Designing a minibinder against a bacterial Ni/Fe hydrogenase

Target, a bacterial Ni/Fe hydrogenase (possibly one domain of it): MNVALIGSGNAFFMDEGAGLYAGKYLKENYDFAPAIDIVDGGTLGFRLMPLLQEYDYVLIANTSSRDAIDAGTIEVLDAQTLIDQAGLKKTANEVEIAEMLQICSMARHCADVTLVSIVPLDIVSVQVDLTPTLKSAWSRYIETILGELARRGIIASPKAGRVTLETIIDIFAHPSIEHGRGF

Starting minibinder: GKEVIGILKTIRSFPVEVGGEKIRVLVVANIPVESDWSIDEIMEKYFKARKEVNKVAEEIIKAYN

Co-folded model of the target and the binder:
């Protein structure tokens, strides 16, 4: 079974980077058995389509922009739920994911998809950081992602050293040749 | 004949201000997908529709802002 974990978002707009940070955080802090690919999805768009066609299972970590849901709430969604909610989404990234999932559902092969979304507080400020609200929800966000992987038989083991969320965010704020776009 | 196997939607959603109130406008194109289309044909129709949806959305944004 080929599995991808895709961190998705936009690190330049505060909480919209949360999924990117989750991908990097998991890559730096955990080993997975069986092995998985951890992918920098950026804002995804079209880049999602080849991933959905090449993998058996895809977990997407991102942010959600649903109204009337408290910031820091974590949602686990399947593809159909995201498609059904597309008109309520505030970001192009969320709408494009839903549209690629629609197209993929009409293909002969499409990965099974879990979306693990955290509801943001601030996605408009131009800053590479997370609000205190999302930082306080971080451990639940990571544990939710790990739980969904475990439901698919993918067991995470912590690495010996720990890289903090603050260090992860700083990598995206100050990218280098060795780290690329944070990944 | 050809069968419609599903409806593909492409959506642009944006706020506008009408009389001092914010409302959310959705521009939607529905593409009845036919059973004999390849994934490449589906993507081609999708992009064509998305381009038109974006064009209409930009006209509405200009009209209200």
């Amino acid at each position: 079974m080929n599995v991808a974990l895709i961190g998705s978002g936009n690190a330049f707009f505060m909480d919209e980077g949360a999924g990117l940070y989750a991908g990097k955080y998991l890559k730096e802090n955990y080993d997975f058995a069986p092995a998985i690919d951890i992918v920098d999805g950026g804002t995804l768009g079209f880049r999602l389509m080849p991933l959905l066609q090449e993998y058996d299972y895809v977990l997407i970590a991102n942010t959600s922009s649903r109204d009337a849901i408290d910031a820091g709430t974590i949602e686990v969604l399947d593809a159909q739920t995201l498609i059904d909610q597309a008109g309520l989404k505030k970001t192009a990234n969320e709408v494009e994911i839903a549209e690629m999932l629609q197209i993929c559902s009409m293909a002969r092969h499409c990965a099974d998809v879990t979306l693990v979304s955290i509801v943001p507080l601030d996605i408009v400020s131009v800053q590479v950081d997370l609000t205190p609200t999302l930082k306080s929800a971080w451990s639940r966000y990571i544990e939710t992602i790990l739980g969904e992987l475990a439901r698919r038989g993918i067991i995470a083991s912590p690495k010996a050293g720990r890289v903090t969320l603050e260090t992860i965010i700083d990598i995206f704020a100050h990218p280098s040749i060795e780290h690329g776009r944070g990944f | 004949g050809k069968e419609v196997i599903g409806i593909l939607k492409t959506i642009r959603s944006f706020p506008v201000e009408v009389g001092g109130e914010k409302i959310r406008v959705l521009v939607v194109a529905n593409i009845p997908v036919e059973s004999d289309w390849s994934i490449d044909e589906i993507m081609e129709k999708y992009f064509k529709a998305r381009k038109e949806v974006n064009k209409v959305a930009e006209e509405i944004i200009k009209a209200y802002n």

Every structure and every effect on binding described here was computed, and none was measured.

The first design was V18S/R50K. In the binder, Val18 on the first strand had no lasting contact with the target, while Arg50 on the helix formed a salt bridge with target Glu96. Predicted binding was essentially unchanged, and the starting design remained the parent sequence. Ser18 also stayed clear of the target, and Lys50 paired with target Glu99, apparently trading one salt bridge for a comparable one.

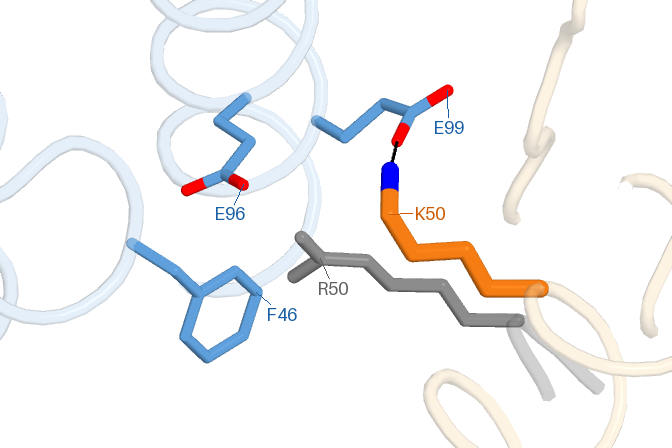
R50K near target Phe46, Glu96 and Glu99, with the old side chain in gray, the new one in orange and target residues in blue. Only one of the repeated predictions is pictured each time, with dashes for its possible hydrogen bonds; the text counts only contacts that most of the models share.

L26R/I39K changed binder Leu26, which lay against target Gly87 from the second strand, and Ile39, which grazed target Met49, Gln53, Ile103 and Ala107 from the helix. Predicted affinity decreased. No reliable binding arrangement emerged, but either new charge may have been ill suited to its largely nonpolar surroundings.

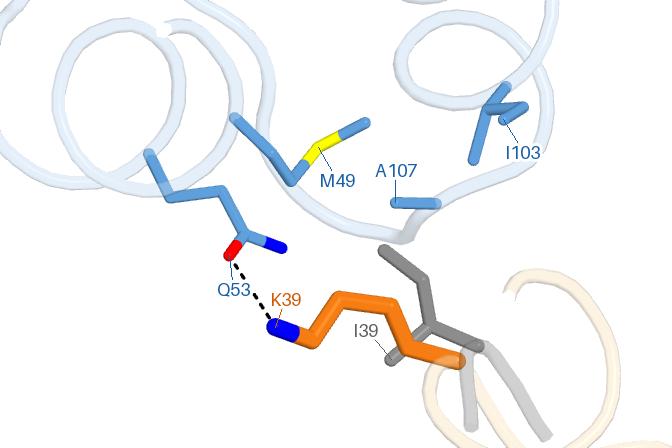
I39K with target Met49, Gln53, Ile103 and Ala107.

K9L/T10Q altered the first strand, where binder Lys9 made a backbone hydrogen bond to target Gln102 and Thr10 hydrogen bonded to target Glu99. The pair was predicted to weaken binding greatly. The binder could not be placed with confidence, so a disturbance of these polar links is only a possible explanation.

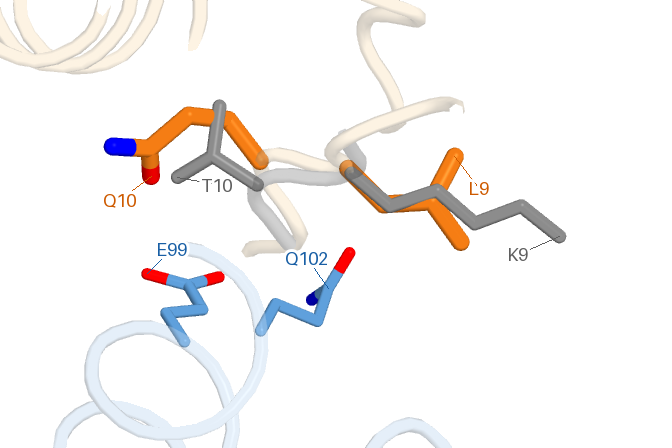
K9L/T10Q laid onto the parent's pose, with target Glu99 and Gln102.

G6K/R50K changed Gly6, which only brushed target Met106 from the first strand, along with Arg50, the partner of target Glu96. Predicted binding was much stronger, and this became the parent sequence. Lys6 hydrogen bonded to target Ser105 and rested on Met106, which binder Ile42 now touched too, while Lys50 again paired with target Glu99. Lysine can lay its hydrocarbon stem against methionine while its tip reaches a hydroxyl. That is a plausible source of the gain, since R50K had been in a neutral design, although G6K was never tested alone.

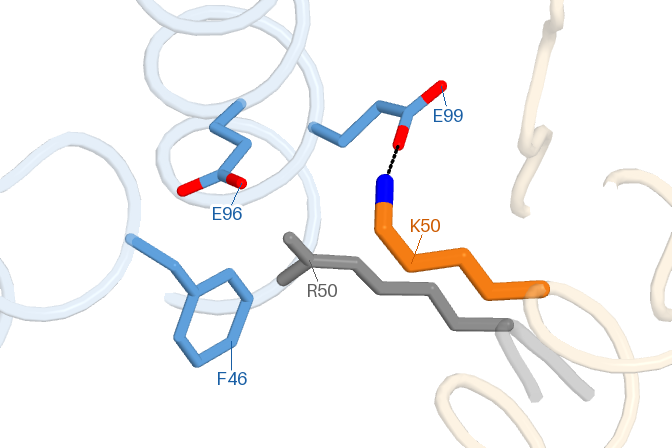
R50K with target Phe46, Glu96 and Glu99.

In V33I/I42R, the binder residues replaced were Val33, on the second strand against target Met106, and Ile42, on the helix against target Ile103 and Met106. Predicted affinity decreased sharply, and the complex had no dependable structure. Burying a charged arginine against this hydrophobic patch may have been costly, though the larger Ile33 could also have crowded it.

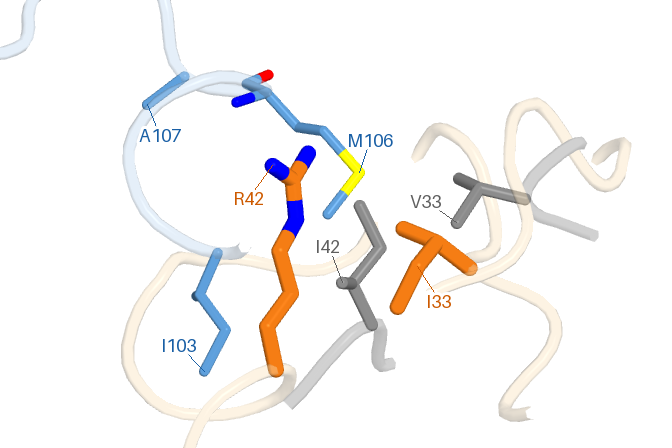
V33I/I42R with target Ile103, Met106 and Ala107.

V33A/F47Y changed Val33 again, together with binder Phe47, a helix residue resting on target Phe46. Predicted binding was much weaker, with the binder's position left uncertain. Alanine might have covered target Met106 less well, or the tyrosine hydroxyl might have lacked a partner.

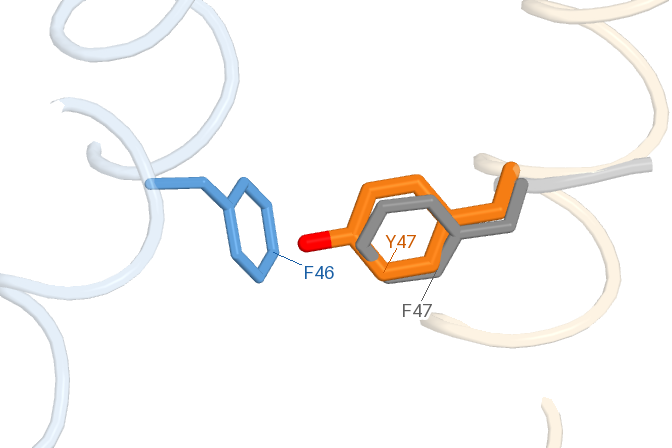
F47Y laid onto the parent's pose, with target Phe46.

K9E/I11L involved binder Lys9, with its backbone bond to target Gln102, and Ile11, which lay against target Ala86 and Gly87 and made a backbone bond to Glu99. These changes were predicted to weaken binding considerably. Without a trustworthy structure the cause is open: glutamate added negative charge near target Glu99, and leucine lacks the beta branching that suits isoleucine to a strand.

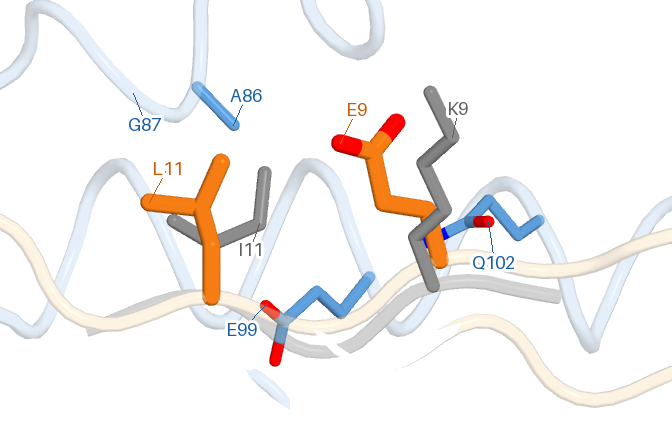
K9E/I11L laid onto the parent's pose, with target Ala86, Gly87, Glu99 and Gln102.

K6R/K9Q replaced binder Lys6, which touched target Ser105 and Met106, and Lys9, which was bonded to target Gln102. Predicted affinity decreased. Arg6 and Gln9 kept the same interactions, and binder Met43 gained contact with target Met49, so the contacts did not explain the loss.

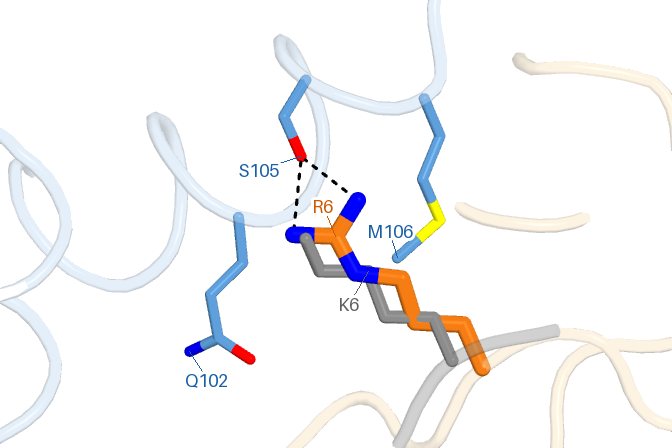
K6R with target Gln102, Ser105 and Met106.

I39F/Y46H changed the binder's helix. Ile39 sat against target Ile103 and Ala107, while Tyr46 lay on target Phe46, Glu99 and Ile103 and hydrogen bonded to Glu99. The pair was predicted to strengthen binding and was carried into the parent sequence. Phe39 additionally reached target Met49 and Met106, and His46 kept the tyrosine's packing without its hydrogen bond. Binder Ile5 settled onto target Met106 and Lys50 onto Glu99, while Leu8 left Ile103, Thr10 lost its bond to Glu99, and Ile11 left Gly87. Fuller hydrophobic coverage may have outweighed those losses, but neither change can be credited separately.

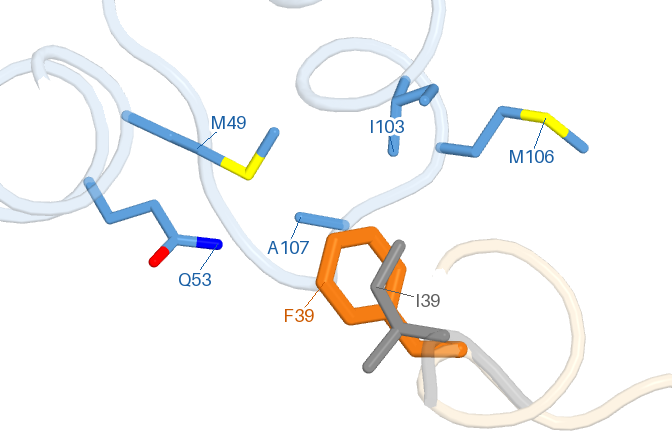
I39F with target Met49, Gln53, Ile103, Met106 and Ala107.

L8S/F39L replaced binder Leu8, lying on target Gln102 and Met106 from the first strand, and Phe39, spanning target Met49, Ile103, Met106 and Ala107. Predicted binding was far weaker. The binder shifted, with Ser8 bonding to target Glu99 and Leu39 touching only Met49. Binder Lys6 left target Ser105 for Glu99, Gln102 and Ile103, and the backbone bonds of Lys9 and Ile11 disappeared. The smaller side chains probably no longer held the strand in register.

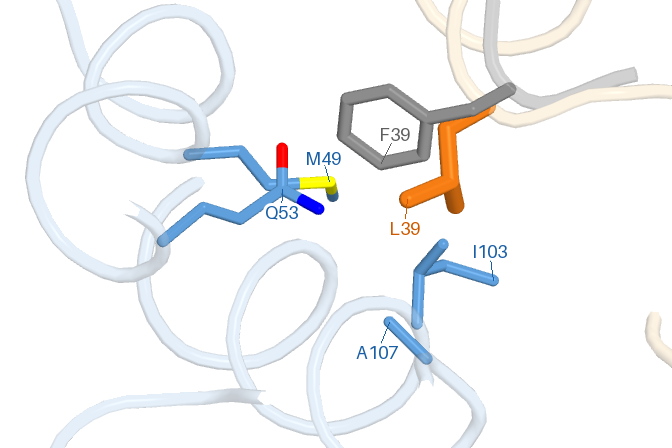
F39L with target Met49, Gln53, Ile103 and Ala107, the parent laid onto the new pose.

I5L/F47E changed binder Ile5, on the first strand against target Met106, and Phe47, against target Phe46. A large decrease in predicted affinity followed. Neither new residue held a contact, and binder Lys50 no longer packed against target Glu99, although Thr10 regained its bond there. Glutamate is a poor partner for an aromatic ring, and leucine's different branching may not have fitted the methionine.

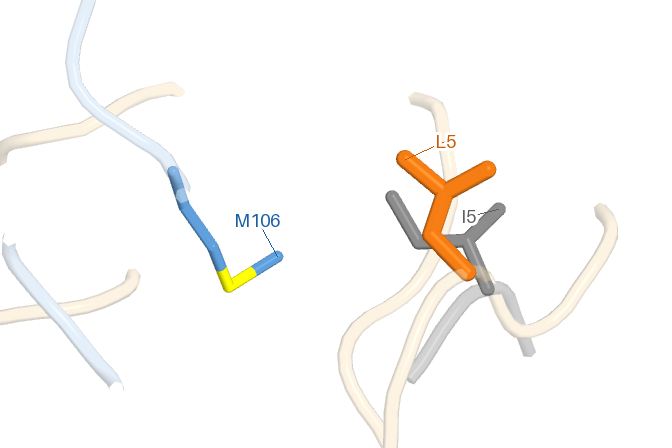
I5L with target Met106.

K6R/I11T returned to binder Lys6, beside target Ser105 and Met106, and Ile11, with its backbone bond to target Glu99. It was predicted to weaken binding substantially. The new residues kept those interactions and binder Thr10 bonded to target Glu99, but Ile5 lost its packing against Met106, Ile42 against Ile103, and Lys50 against Glu99. This suggested a looser fit despite the preserved hydrogen bonds.

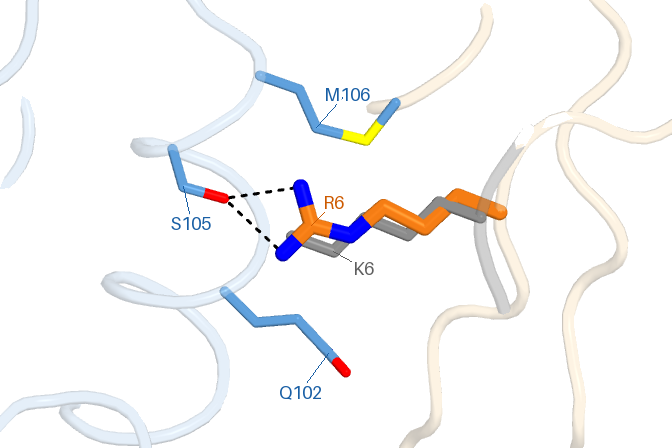
K6R with target Gln102, Ser105 and Met106.

With K6N/K9R, the changes again fell on binder Lys6, bonded to target Ser105, and Lys9, bonded to target Gln102. Predicted affinity decreased markedly. Arg9 kept the backbone bond, but Asn6 touched only target Met106, perhaps being too short to reach Ser105. Binder Ile5, Phe39 and Ile42 all came away from Met106, and new contacts of Leu8 with target Ile103, Phe39 with Gln53, and Met43 with Met100 apparently did not compensate.

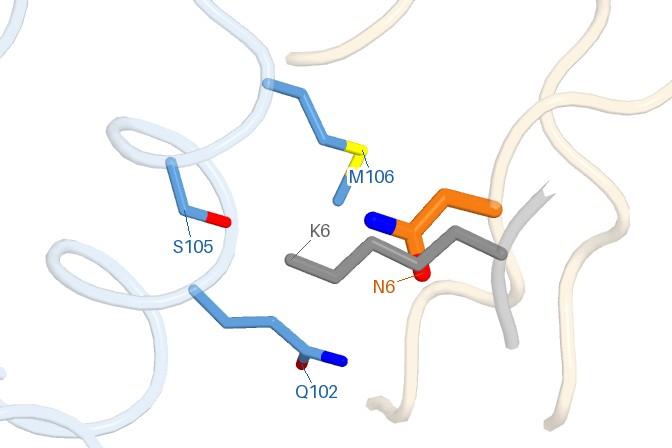
K6N with target Gln102, Ser105 and Met106.

I11L/R24K changed binder Ile11, bonded through the backbone to target Glu99, and Arg24, which rested on target Lys90 from the second strand. Predicted binding was much weaker. Leu11 lost that bond and lay against target Ala92 and Val95, while Lys24 touched target Phe13, paired with Glu16 and bonded to the backbone of Ile123. Binder Ser13 and Leu26 left target Gly87, and Lys50 stopped packing on Glu99. This end of the sheet seemed to have lost its seat against the target.

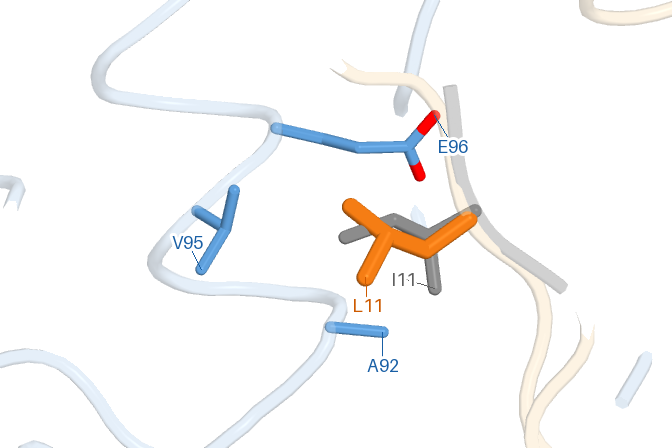
I11L with target Ala92, Val95 and Glu96, the parent laid onto the new pose.

K6L/I42V replaced binder Lys6, in contact with target Ser105 and Met106, and Ile42, in contact with target Ile103 and Met106. Predicted affinity decreased steeply, and no convincing complex was obtained. Leucine's side chain cannot hydrogen bond to serine, and the shorter valine may have left a gap over the hydrophobic patch.

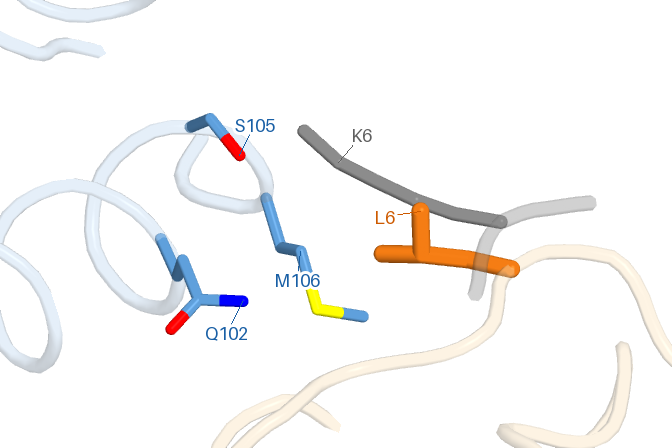
K6L with target Gln102, Ser105 and Met106.

K9N/F39M changed binder Lys9, bonded to target Gln102, and Phe39, which covered target Met49, Ile103, Met106 and Ala107. Predicted binding was weaker. Asn9 kept the backbone bond, and Met39 retained the ring's partners except Met49. A slim, flexible chain may fill this site less well than a ring, though asparagine's low preference for strands could also have mattered.

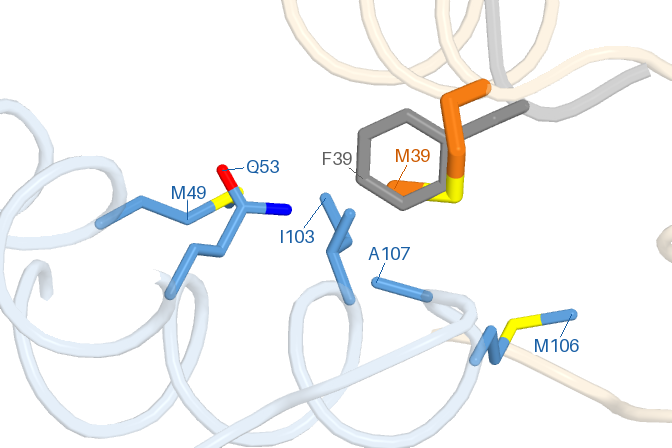
F39M with target Met49, Gln53, Ile103, Met106 and Ala107.

K6G/H46Y restored starting residues in place of binder Lys6, beside target Ser105 and Met106, and His46, against target Phe46, Glu99 and Ile103. The reversal was predicted to weaken binding greatly. Gly6 only grazed target Met106, which binder Ile5, Leu8 and Phe39 no longer packed against. Binder Tyr46 and Thr10 bonded to target Glu99 again, and Leu8 and Met43 touched Ile103. Those gains were apparently worth less than the lost Ser105 bond and coverage of Met106.

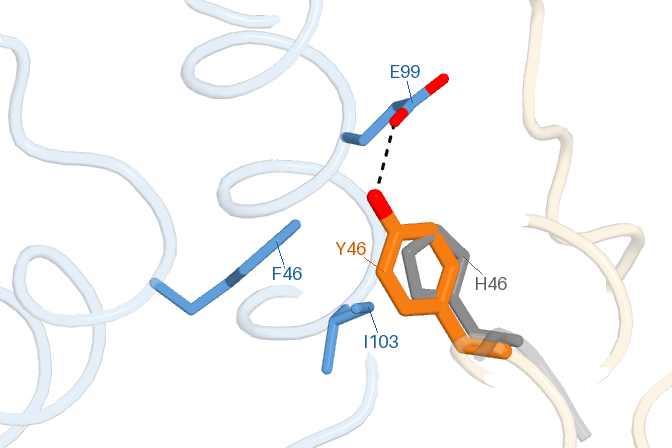
H46Y with target Phe46, Glu99 and Ile103.

L8V/T10D changed binder Leu8, against target Gln102 and Met106, and Thr10, now only lightly touching target Glu99. Predicted binding was far weaker, and the binding arrangement was unresolved. Valine may have been too short to reach Met106, and aspartate could have been repelled by Glu99.

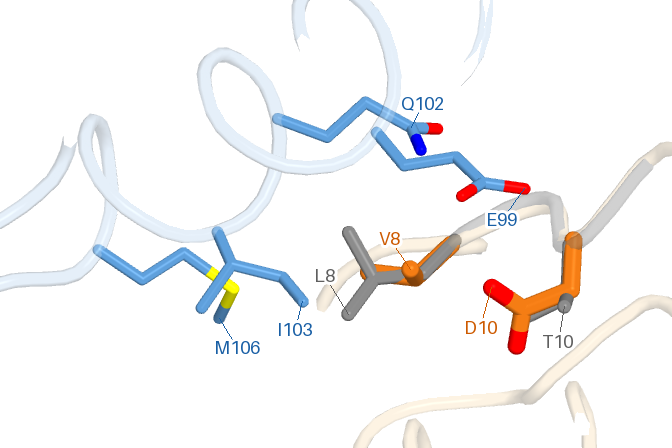
L8V/T10D laid onto the parent's pose, with target Glu99, Gln102, Ile103 and Met106.

The best design overall carried G6K/I39F/Y46H/R50K. Its interface was modelled with confidence, and its predicted binding was much stronger than that of the starting design.

Final sequence: GKEVIKILKTIRSFPVEVGGEKIRVLVVANIPVESDWSFDEIMEKHFKAKKEVNKVAEEIIKAYN

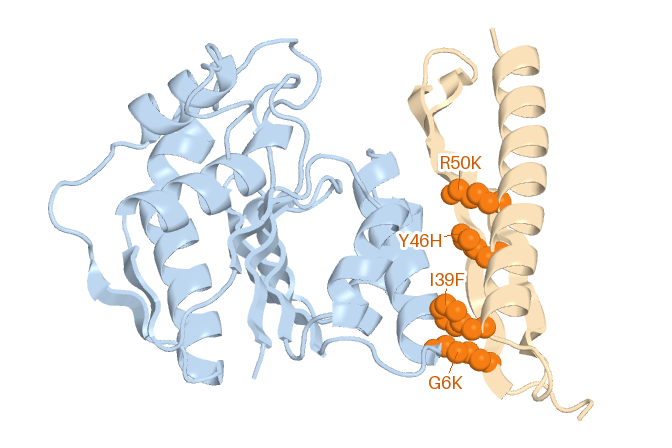
The whole final complex, with the target in pale blue, the binder in pale orange and side chains that differ from the start as orange spheres.

Because changes always came in pairs, preferences at single positions remain inferences. The predictions favored a binder that closely covered the target helix running from Glu99 through Met106. Hydrophobic residues, binder Ile5, Leu8, Val33, Phe39 and Ile42, surrounded target Met106, with the aromatic ring at position 39 also spanning Met49, Ile103 and Ala107. Binder Met43, His46 and Phe47 covered target Phe46 with nonpolar or aromatic surface.

Around this core, the predictions favored lysine at binder position 6, long enough to cross target Met106 and bond to Ser105, and a positive charge at position 50 facing target Glu99 or Glu96. They also favored keeping Lys9 and Ile11, with their backbone bonds to target Gln102 and Glu99, and leaving binder Ser13, Arg24 and Leu26 against the target's Gly87 and Lys90. They disfavored designs that put charges at binder positions 39, 42 or 47, shrank the hydrophobic side chains around target Met106, or placed acidic residues near target Glu99.